Researcher: The binder covers a helical face and the adjoining strands and loops of a LysR family transcriptional regulator from Hyphomicrobiales.

The target sequence is: MDAEALNTFLTVYRQRGFSNAARVLNRTQPAISHRISLLEQELGIPLFERMSTGIALSQAGRVLLPYP

The starting nanobody, numbered sequentially along its chain, is: QVQLVESGGGSVQAGGSLRLSCAASGNTSIIKVMGWFRQAPGKEREGVAALTTGNGKTYYADSVKGRFTVSLDNAKNTVYLQMNSLKPEDTALYYCAASLYPGRGPLGSADSYDYWGQGTQVTVSA

This is the structural model for those sequences.
């Protein structure tokens, strides 16, 4: 997993959504969604869950978070 | 690039049925979820139904469960929304949406969808 993929993941988490992360990273939302989908395939774990309120970090995805 | 085009909207009396279609074109092989949203005048856009393209799993809003059915025709890259037992409160502009991210769980918010159609109007008279 490269550093850009990890940064994309962390940005989606911190910005609480694919749209917000796309704005911050100066990318399109579809590009962010596709990048995270590919990262999930590489890792074999789900990173986020769909909720009625938006995208949320899965329990498995917590393993990618840095220390507090 | 993905384009979504809805069709099948119209006017019907309460208790009636309509079938909406959403044809997807472009780079459709990377679509992971297709869904339907609706927006009534003066209200926020809300999720109605969704289908995961990989395993065919479907999700529905409580307000439409048992009355609406989402389905996919892979050969035509077209998702359908069969709407039965229609009520006046189902009146809205219905949008097709697609996401390139599979995710887990229910419908999700509009923010999590990457491509949108133009919408098709459904009007249910009492």
């Amino acid at each position: 997993m490269d550093a850009e993929a990890l940064n994309t993941f962390l940005t989606v988490y911190r910005q609480r959504g694919f749209s917000n992360a796309a704005r911050v990273l100066n990318r399109t939302q579809p590009a962010i969604s596709h990048r995270i989908s590919l990262l999930e395939q590489e890792l074999g774990i789900p990173l986020f869950e769909r909720m009625s309120t938006g995208i949320a970090l899965s329990q498995a995805g917590r393993v990618l978070l840095p220390y507090p | 690039q993905v384009q979504l085009v809805e069709s099948g909207g119209g006017s019907v009396q309460a208790g009636g049925s309509l079938r909406l279609s959403c044809a997807a074109s472009g780079n459709t092989s990377i679509i992971k979820v297709m869904g339907w949203f609706r927006q009534a005048p003066g209200k926020e856009r809300e999720g109605v139904a969704a289908l995961t393209t990989g395993n065919g799993k479907t999700y529905y809003a409580d307000s439409v469960k048992g009355r609406f059915t989402v389905s996919l025709d892979n050969a035509k890259n077209t998702v359908y929304l069969q709407m039965n037992s229609l009520k006046p409160e189902d009146t809205a502009l219905y949008y097709c949406a697609a996401s390139l991210y599979p995710g887990r769980g229910p419908l999700g918010s509009a923010d999590s969808y990457d491509y949108w159609g133009q919408g098709t109007q459904v009007t249910v008279s009492a």

Modeller: The structures are computed, and every verdict on binding is a prediction drawn from a modelled interface rather than a measurement. Each design is compared with the parent sequence, the best so far.

Researcher: Does mutating the binder's Ser99 to Arg, in CDR3, weaken or strengthen the association?

Modeller: It is predicted to weaken it greatly. Serine hydrogen-bonds to target Arg50, while the mutant has no reliable pose. A long, positive side chain beside another arginine probably brings crowding and repulsion.

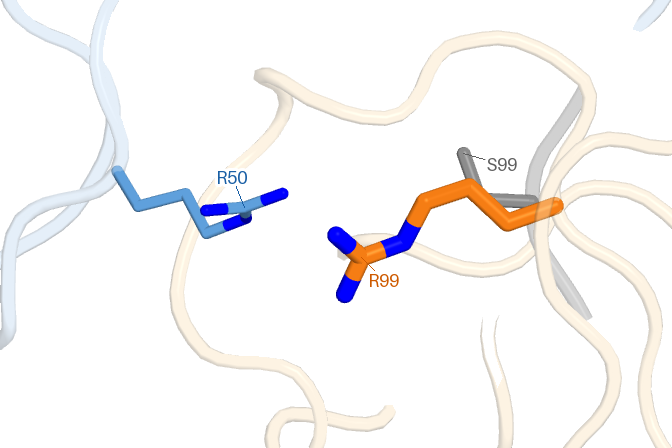
Ser99 to Arg near Arg50, with the old side chain gray, the new one orange and target residues blue. Throughout, dashed lines are the polar contacts of just the one model drawn; only those that persist from model to model count as bonds in the text.

Researcher: Would Ser112 to Gly, also in CDR3, make a stronger or weaker binder?

Modeller: Neither, by prediction, so the parent stays. Glycine keeps the backbone hydrogen bond to target Arg50. Serine's side-chain bond to that residue and its contact with target Ile55 appear dispensable.

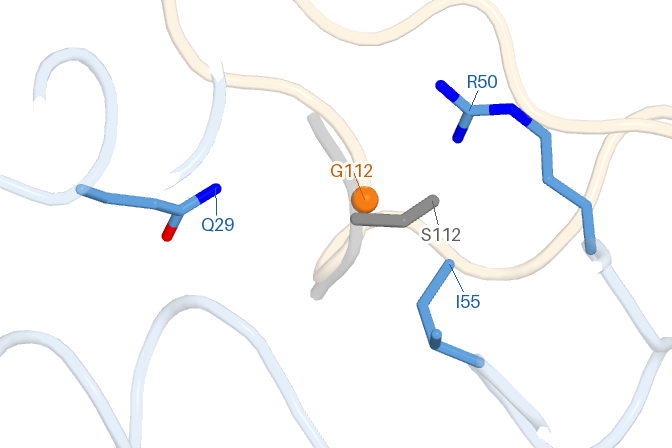
Ser112 to Gly, with target Gln29, Arg50 and Ile55.

Researcher: How does affinity compare with Tyr101 to His?

Modeller: Predicted affinity is lower. This CDR3 tyrosine lies against target Phe18, Ser33, Ile36, Ser37, Glu40 and Phe48, hydrogen-bonding to Glu40 and the Phe48 backbone. Histidine keeps most of that but loses Ser37 and the bond to Phe48, perhaps through its shorter reach.

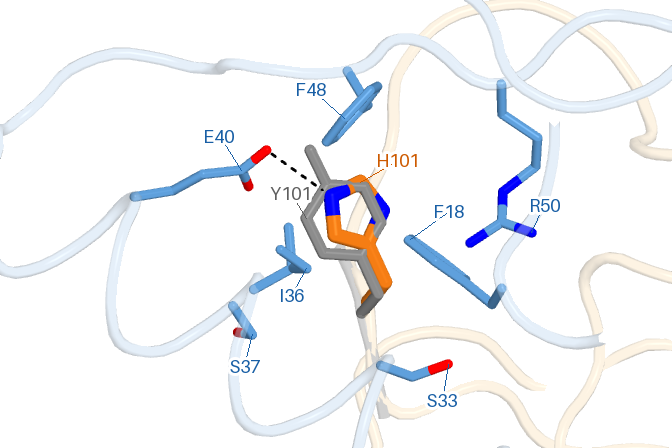
Tyr101 to His, with target residues including Ser37, Glu40 and Phe48.

Researcher: How would the binder fare with Lys32 to Arg in CDR1 and Leu100 to Val in CDR3?

Modeller: Far worse, the prediction says, with no dependable pose. Lysine only grazes target Ser37, whereas leucine rests on target Pro30, Ser33 and His34. Valine may be too short, but the mutations cannot be judged separately.

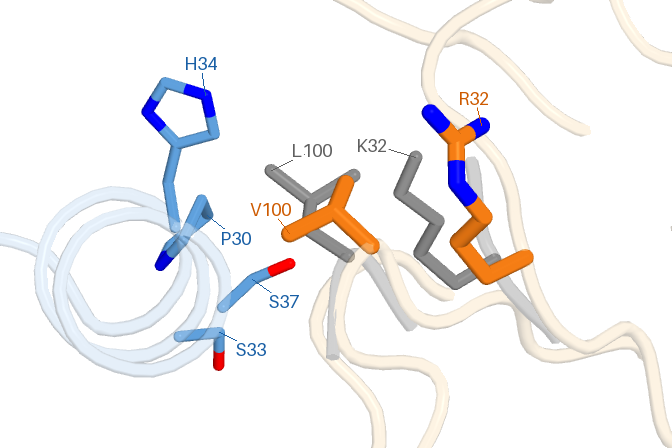
Lys32 to Arg and Leu100 to Val, with target Pro30, Ser33, His34 and Ser37.

Researcher: Does Ser109 to Asn, further along CDR3, weaken or strengthen binding?

Modeller: It strengthens predicted binding, and this design becomes the parent. Serine makes a backbone-to-backbone hydrogen bond with target Met51. Asparagine instead bonds to the backbone of target Thr53, suggesting that its longer amide suits this loop.

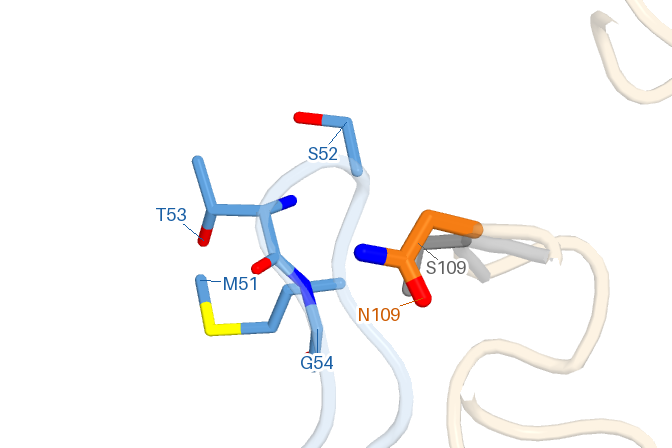
Ser109 to Asn beside the target loop from Met51 to Gly54.

Researcher: Would you call Pro102 to Gln stronger or weaker?

Modeller: Comparable in the model, so it is not kept. In this parent, the CDR3 proline only brushes target Ser37, Glu40 and Arg50. Glutamine makes a backbone bond to Arg50, but binder Asn109 loses its bond to target Thr53, possibly cancelling the gain.

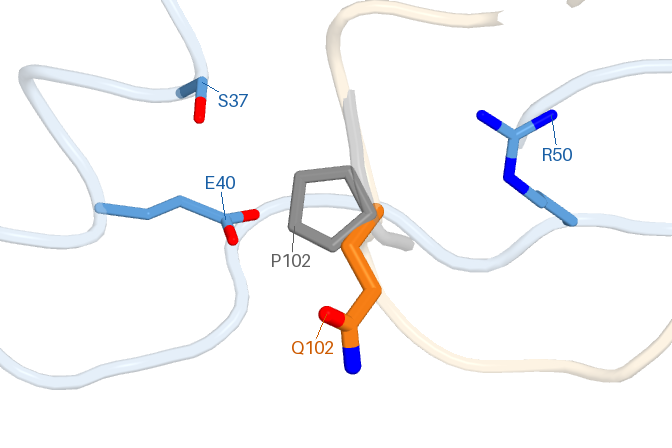
Pro102 to Gln, with target Ser37, Glu40 and Arg50.

Researcher: Imagine changing only Leu100 to Met. How does affinity compare?

Modeller: Computed affinity is far lower. Methionine still touches target Pro30 and His34, but loses Ser33 and a backbone bond to Ser37. Binder Arg104 also loses its salt bridge to target Glu49. Leucine's branched shape may fit this helix better than a flexible chain.

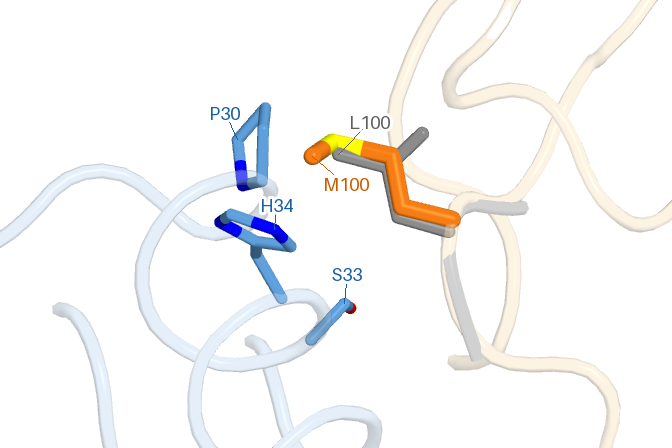
Leu100 to Met, with target Pro30, Ser33 and His34.

Researcher: How would Pro106 to Gly, in mid-CDR3, fare?

Modeller: Better, by prediction, and it joins the parent. Proline hardly meets target Arg50, while glycine bonds to it backbone to backbone. Binder Arg104 also switches its salt bridge from target Glu49 to Glu40. Glycine's flexibility and free backbone NH plausibly let the loop settle.

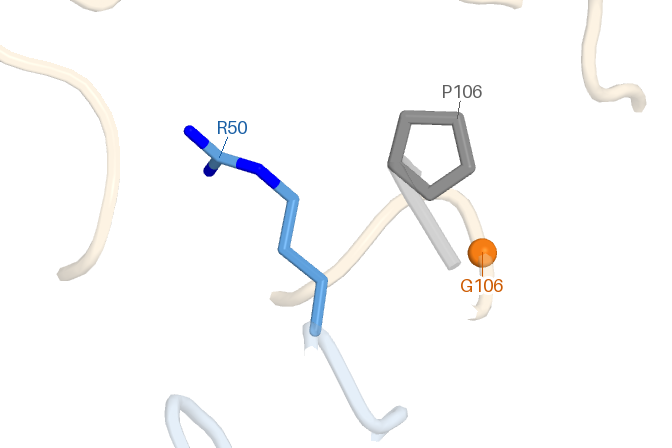
Pro106 to Gly beside target Arg50.

Researcher: Does Tyr113 to Asp, late in CDR3, weaken or strengthen the association?

Modeller: It sharply weakens the modelled association. The backbone bond to target Gln29 survives, and aspartate adds a salt bridge to target Arg50. However, binder Tyr101 loses its backbone bond to Arg50, so the new pairing may disturb existing ones.

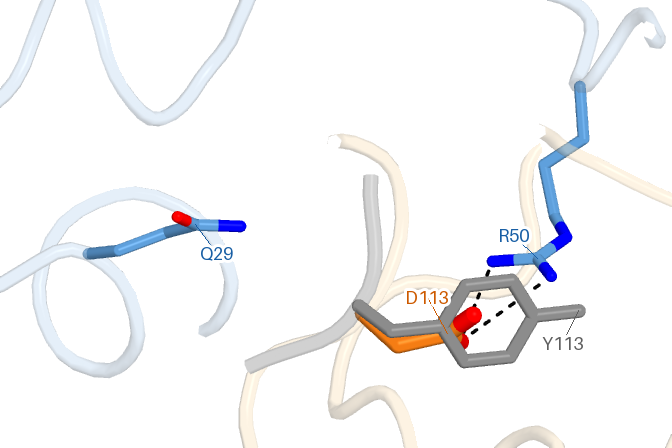
Tyr113 to Asp, with target Gln29 and Arg50.

Researcher: Are Gly108 to Phe and Tyr113 to Trp together stronger or weaker?

Modeller: Much weaker, as predicted. Glycine, in CDR3, skims target Arg50 and Met51, while phenylalanine finds no lasting contact. Tryptophan keeps the backbone bond to target Gln29, but binder Asn109 loses target Thr53. Either larger ring could be distorting the loop.

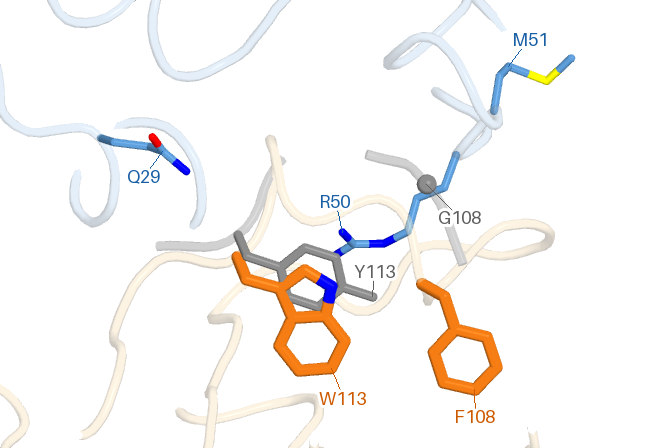
Gly108 to Phe and Tyr113 to Trp, with target Gln29, Arg50 and Met51.

Researcher: What happens to affinity with Tyr101 to Trp?

Modeller: Expected affinity is much lower. Tryptophan trades target Ser33 and Ser37 for Glu49, Arg50 and Ile55, and makes none of tyrosine's hydrogen bonds. The bulkier ring, lacking a hydroxyl, apparently cannot sit the same way.

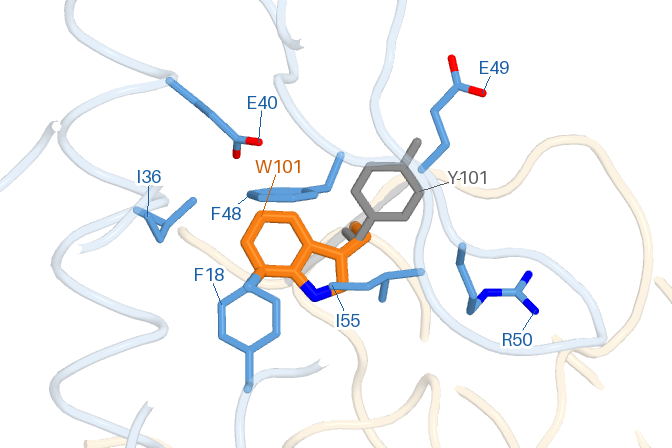
Tyr101 to Trp, with the old binder laid onto the new pose near target residues including Phe18, Glu40 and Phe48.

Researcher: How would a binder carrying Arg104 to Thr fare?

Modeller: Likely on par in the model, and the parent stays. Threonine gives up this CDR3 arginine's salt bridge to target Glu40 and its contacts with target Pro46, Phe48 and Glu49. It retains the backbone bond to target Arg50, which may matter more.

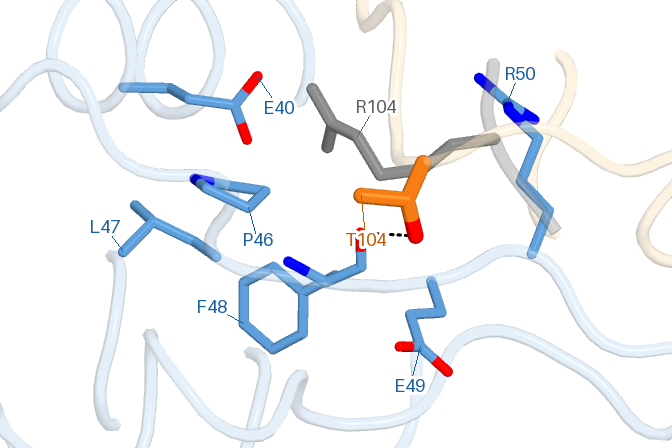
Arg104 to Thr, with target Glu40 and Pro46 through Arg50.

Researcher: Does Ser112 to Thr weaken or strengthen binding?

Modeller: It weakens predicted binding. Threonine keeps both bonds to target Arg50 and adds contact with target Gly54 and Ile55. Yet binder Ile30 loses target His34, and binder Pro102 loses target Ser37. Since glycine is tolerated, the extra methyl may be nudging the binder aside.

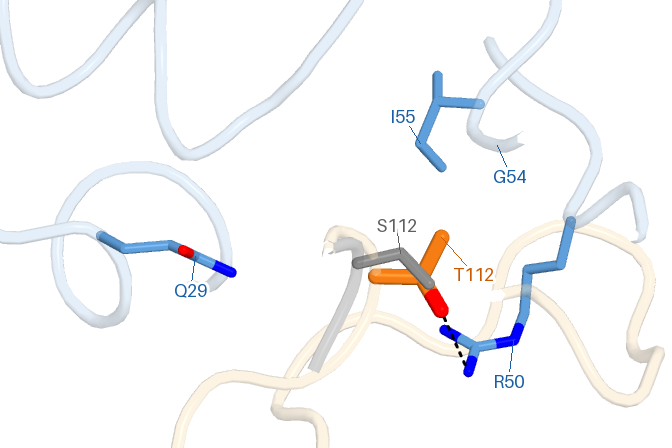
Ser112 to Thr, with target Gln29, Arg50, Gly54 and Ile55.

Researcher: Would Leu100 to Asn with Tyr113 to Asp be stronger or weaker?

Modeller: Far weaker by prediction, with no trustworthy pose. Polar asparagine seems a poor substitute for leucine against target Pro30 and His34. But Asp113 is already damaging alone, so asparagine's share is unknown.

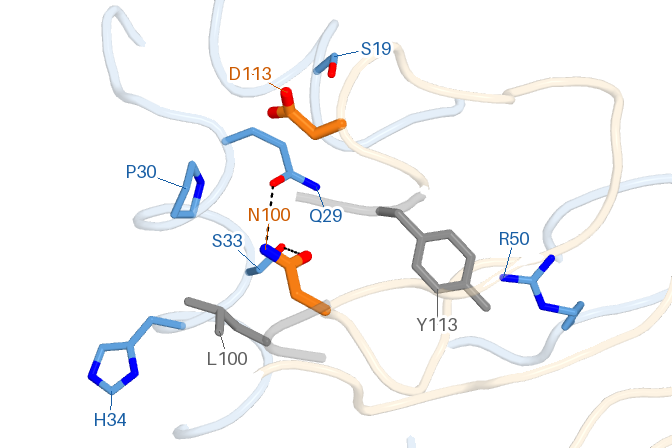
Leu100 to Asn and Tyr113 to Asp, with target residues including Gln29, Pro30, His34 and Arg50.

Researcher: How does affinity compare with Tyr115 to Leu, at the end of CDR3?

Modeller: Modelled affinity is far lower. Tyrosine lies against target Pro30, which leucine scarcely reaches, and binder Arg104 loses its salt bridge to target Glu40. Aromatic rings stack well on proline, which may explain the preference.

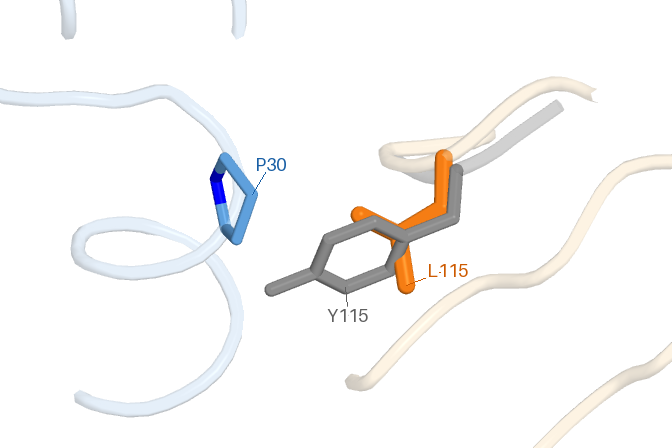
Tyr115 to Leu beside target Pro30.

Researcher: How would Leu100 to Ile fare?

Modeller: Far worse in the prediction. Isoleucine touches the same target Pro30, Ser33 and His34, so its own contacts do not explain the drop. Binder Ile30 and Pro102 lose their hold on that helix, hinting that side-chain shape here positions other residues.

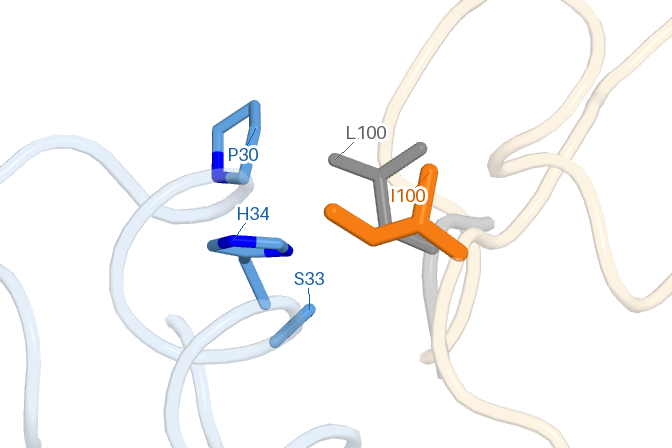
Leu100 to Ile, with target Pro30, Ser33 and His34.

Researcher: Do Pro102 to Gln and Ser112 to Gly together weaken or strengthen the association?

Modeller: They are predicted to strengthen it, and both enter the parent. Gln102 exchanges proline's contact with target Ser37 for a backbone bond to target Arg50. Gly112 keeps only its backbone bond there, and binder Gly106 loses its own. Each mutation alone is neutral in an earlier parent, so neither gets sole credit, and the contacts do not clearly explain the gain.

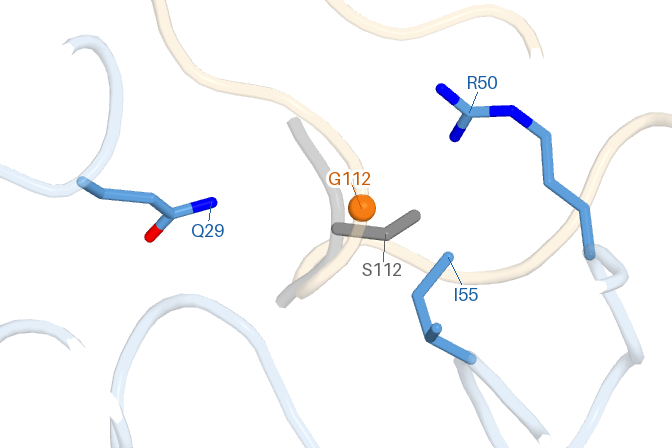
Ser112 to Gly, with target Gln29, Arg50 and Ile55.

Researcher: Would Tyr101 to Leu give a stronger or weaker binder?

Modeller: A much weaker one, by computation. Leucine keeps target Phe18, Ser33, Ile36 and Ser37, plus the backbone bond to Arg50, but loses Glu40 and Phe48 entirely. Hydrophobic contact alone seems insufficient without tyrosine's length and hydroxyl.

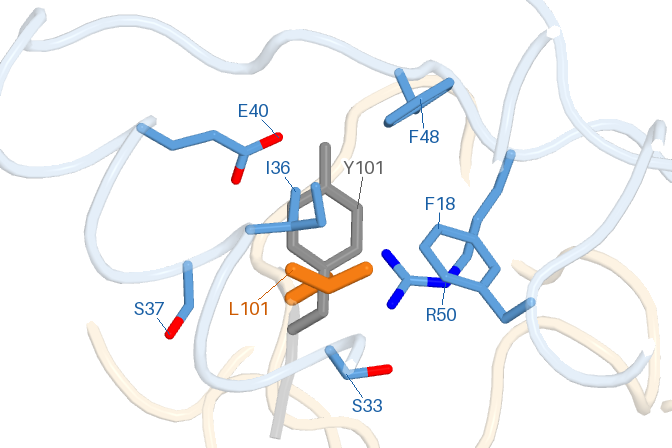
Tyr101 to Leu, with target residues including Phe18, Ile36, Glu40 and Phe48.

Researcher: How does affinity compare with Gly108 to Trp alone?

Modeller: Predicted affinity is far lower. Glycine's faint contact with target Arg50 and Met51 gives way to no stable contact, and binder Asn109 loses its bond to target Thr53. This echoes the design containing Phe108, suggesting that the loop tolerates bulk here poorly.

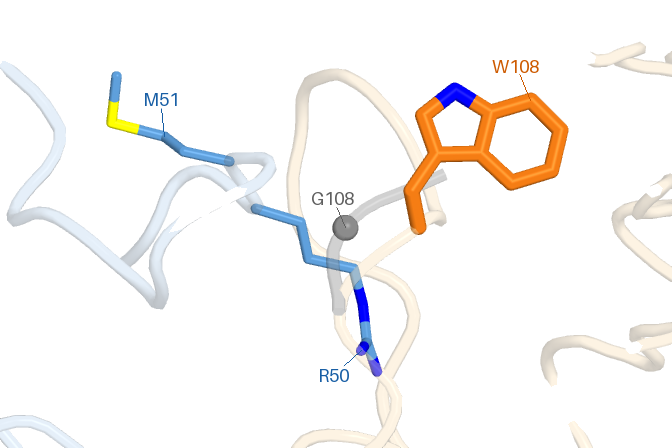
Gly108 to Trp, with target Arg50 and Met51.

Researcher: Which design is best overall?

Modeller: The one combining Ser109 to Asn, Pro106 to Gly, Pro102 to Gln and Ser112 to Gly. It is predicted to bind far better than the start, with a confidently modelled interface.

Its sequence is: QVQLVESGGGSVQAGGSLRLSCAASGNTSIIKVMGWFRQAPGKEREGVAALTTGNGKTYYADSVKGRFTVSLDNAKNTVYLQMNSLKPEDTALYYCAASLYQGRGGLGNADGYDYWGQGTQVTVSA

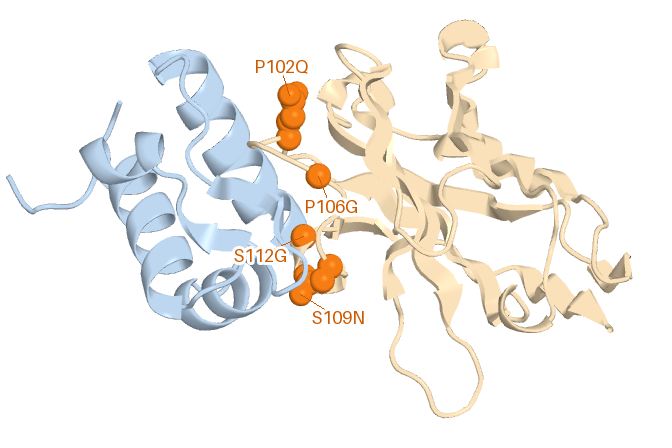
The final complex, with the target pale blue, the binder pale orange and the mutated side chains as orange spheres.

Researcher: What does this target want from a binder?

Modeller: The predictions favor an interface carried by CDR3. Binder Tyr101 supplies a ring against target Phe18 and Ile36 and a hydroxyl for Glu40 and the Phe48 backbone. Binder Leu100 fits target Pro30, Ser33 and His34, with Tyr115 also covering Pro30. Target Arg50 is met by binder Ser99 and the backbone at 101, 102, 104 and 112, while binder Asn109 reaches target Thr53.

They also favor glycine at binder positions 106 and 108, and Gln102 paired with Gly112, while the side chain at 104 seems less critical. They disfavor arginine at 99, bulk at 108, threonine at 112, aspartate at 113, leucine at 115, and even similar-looking replacements for Leu100 or Tyr101.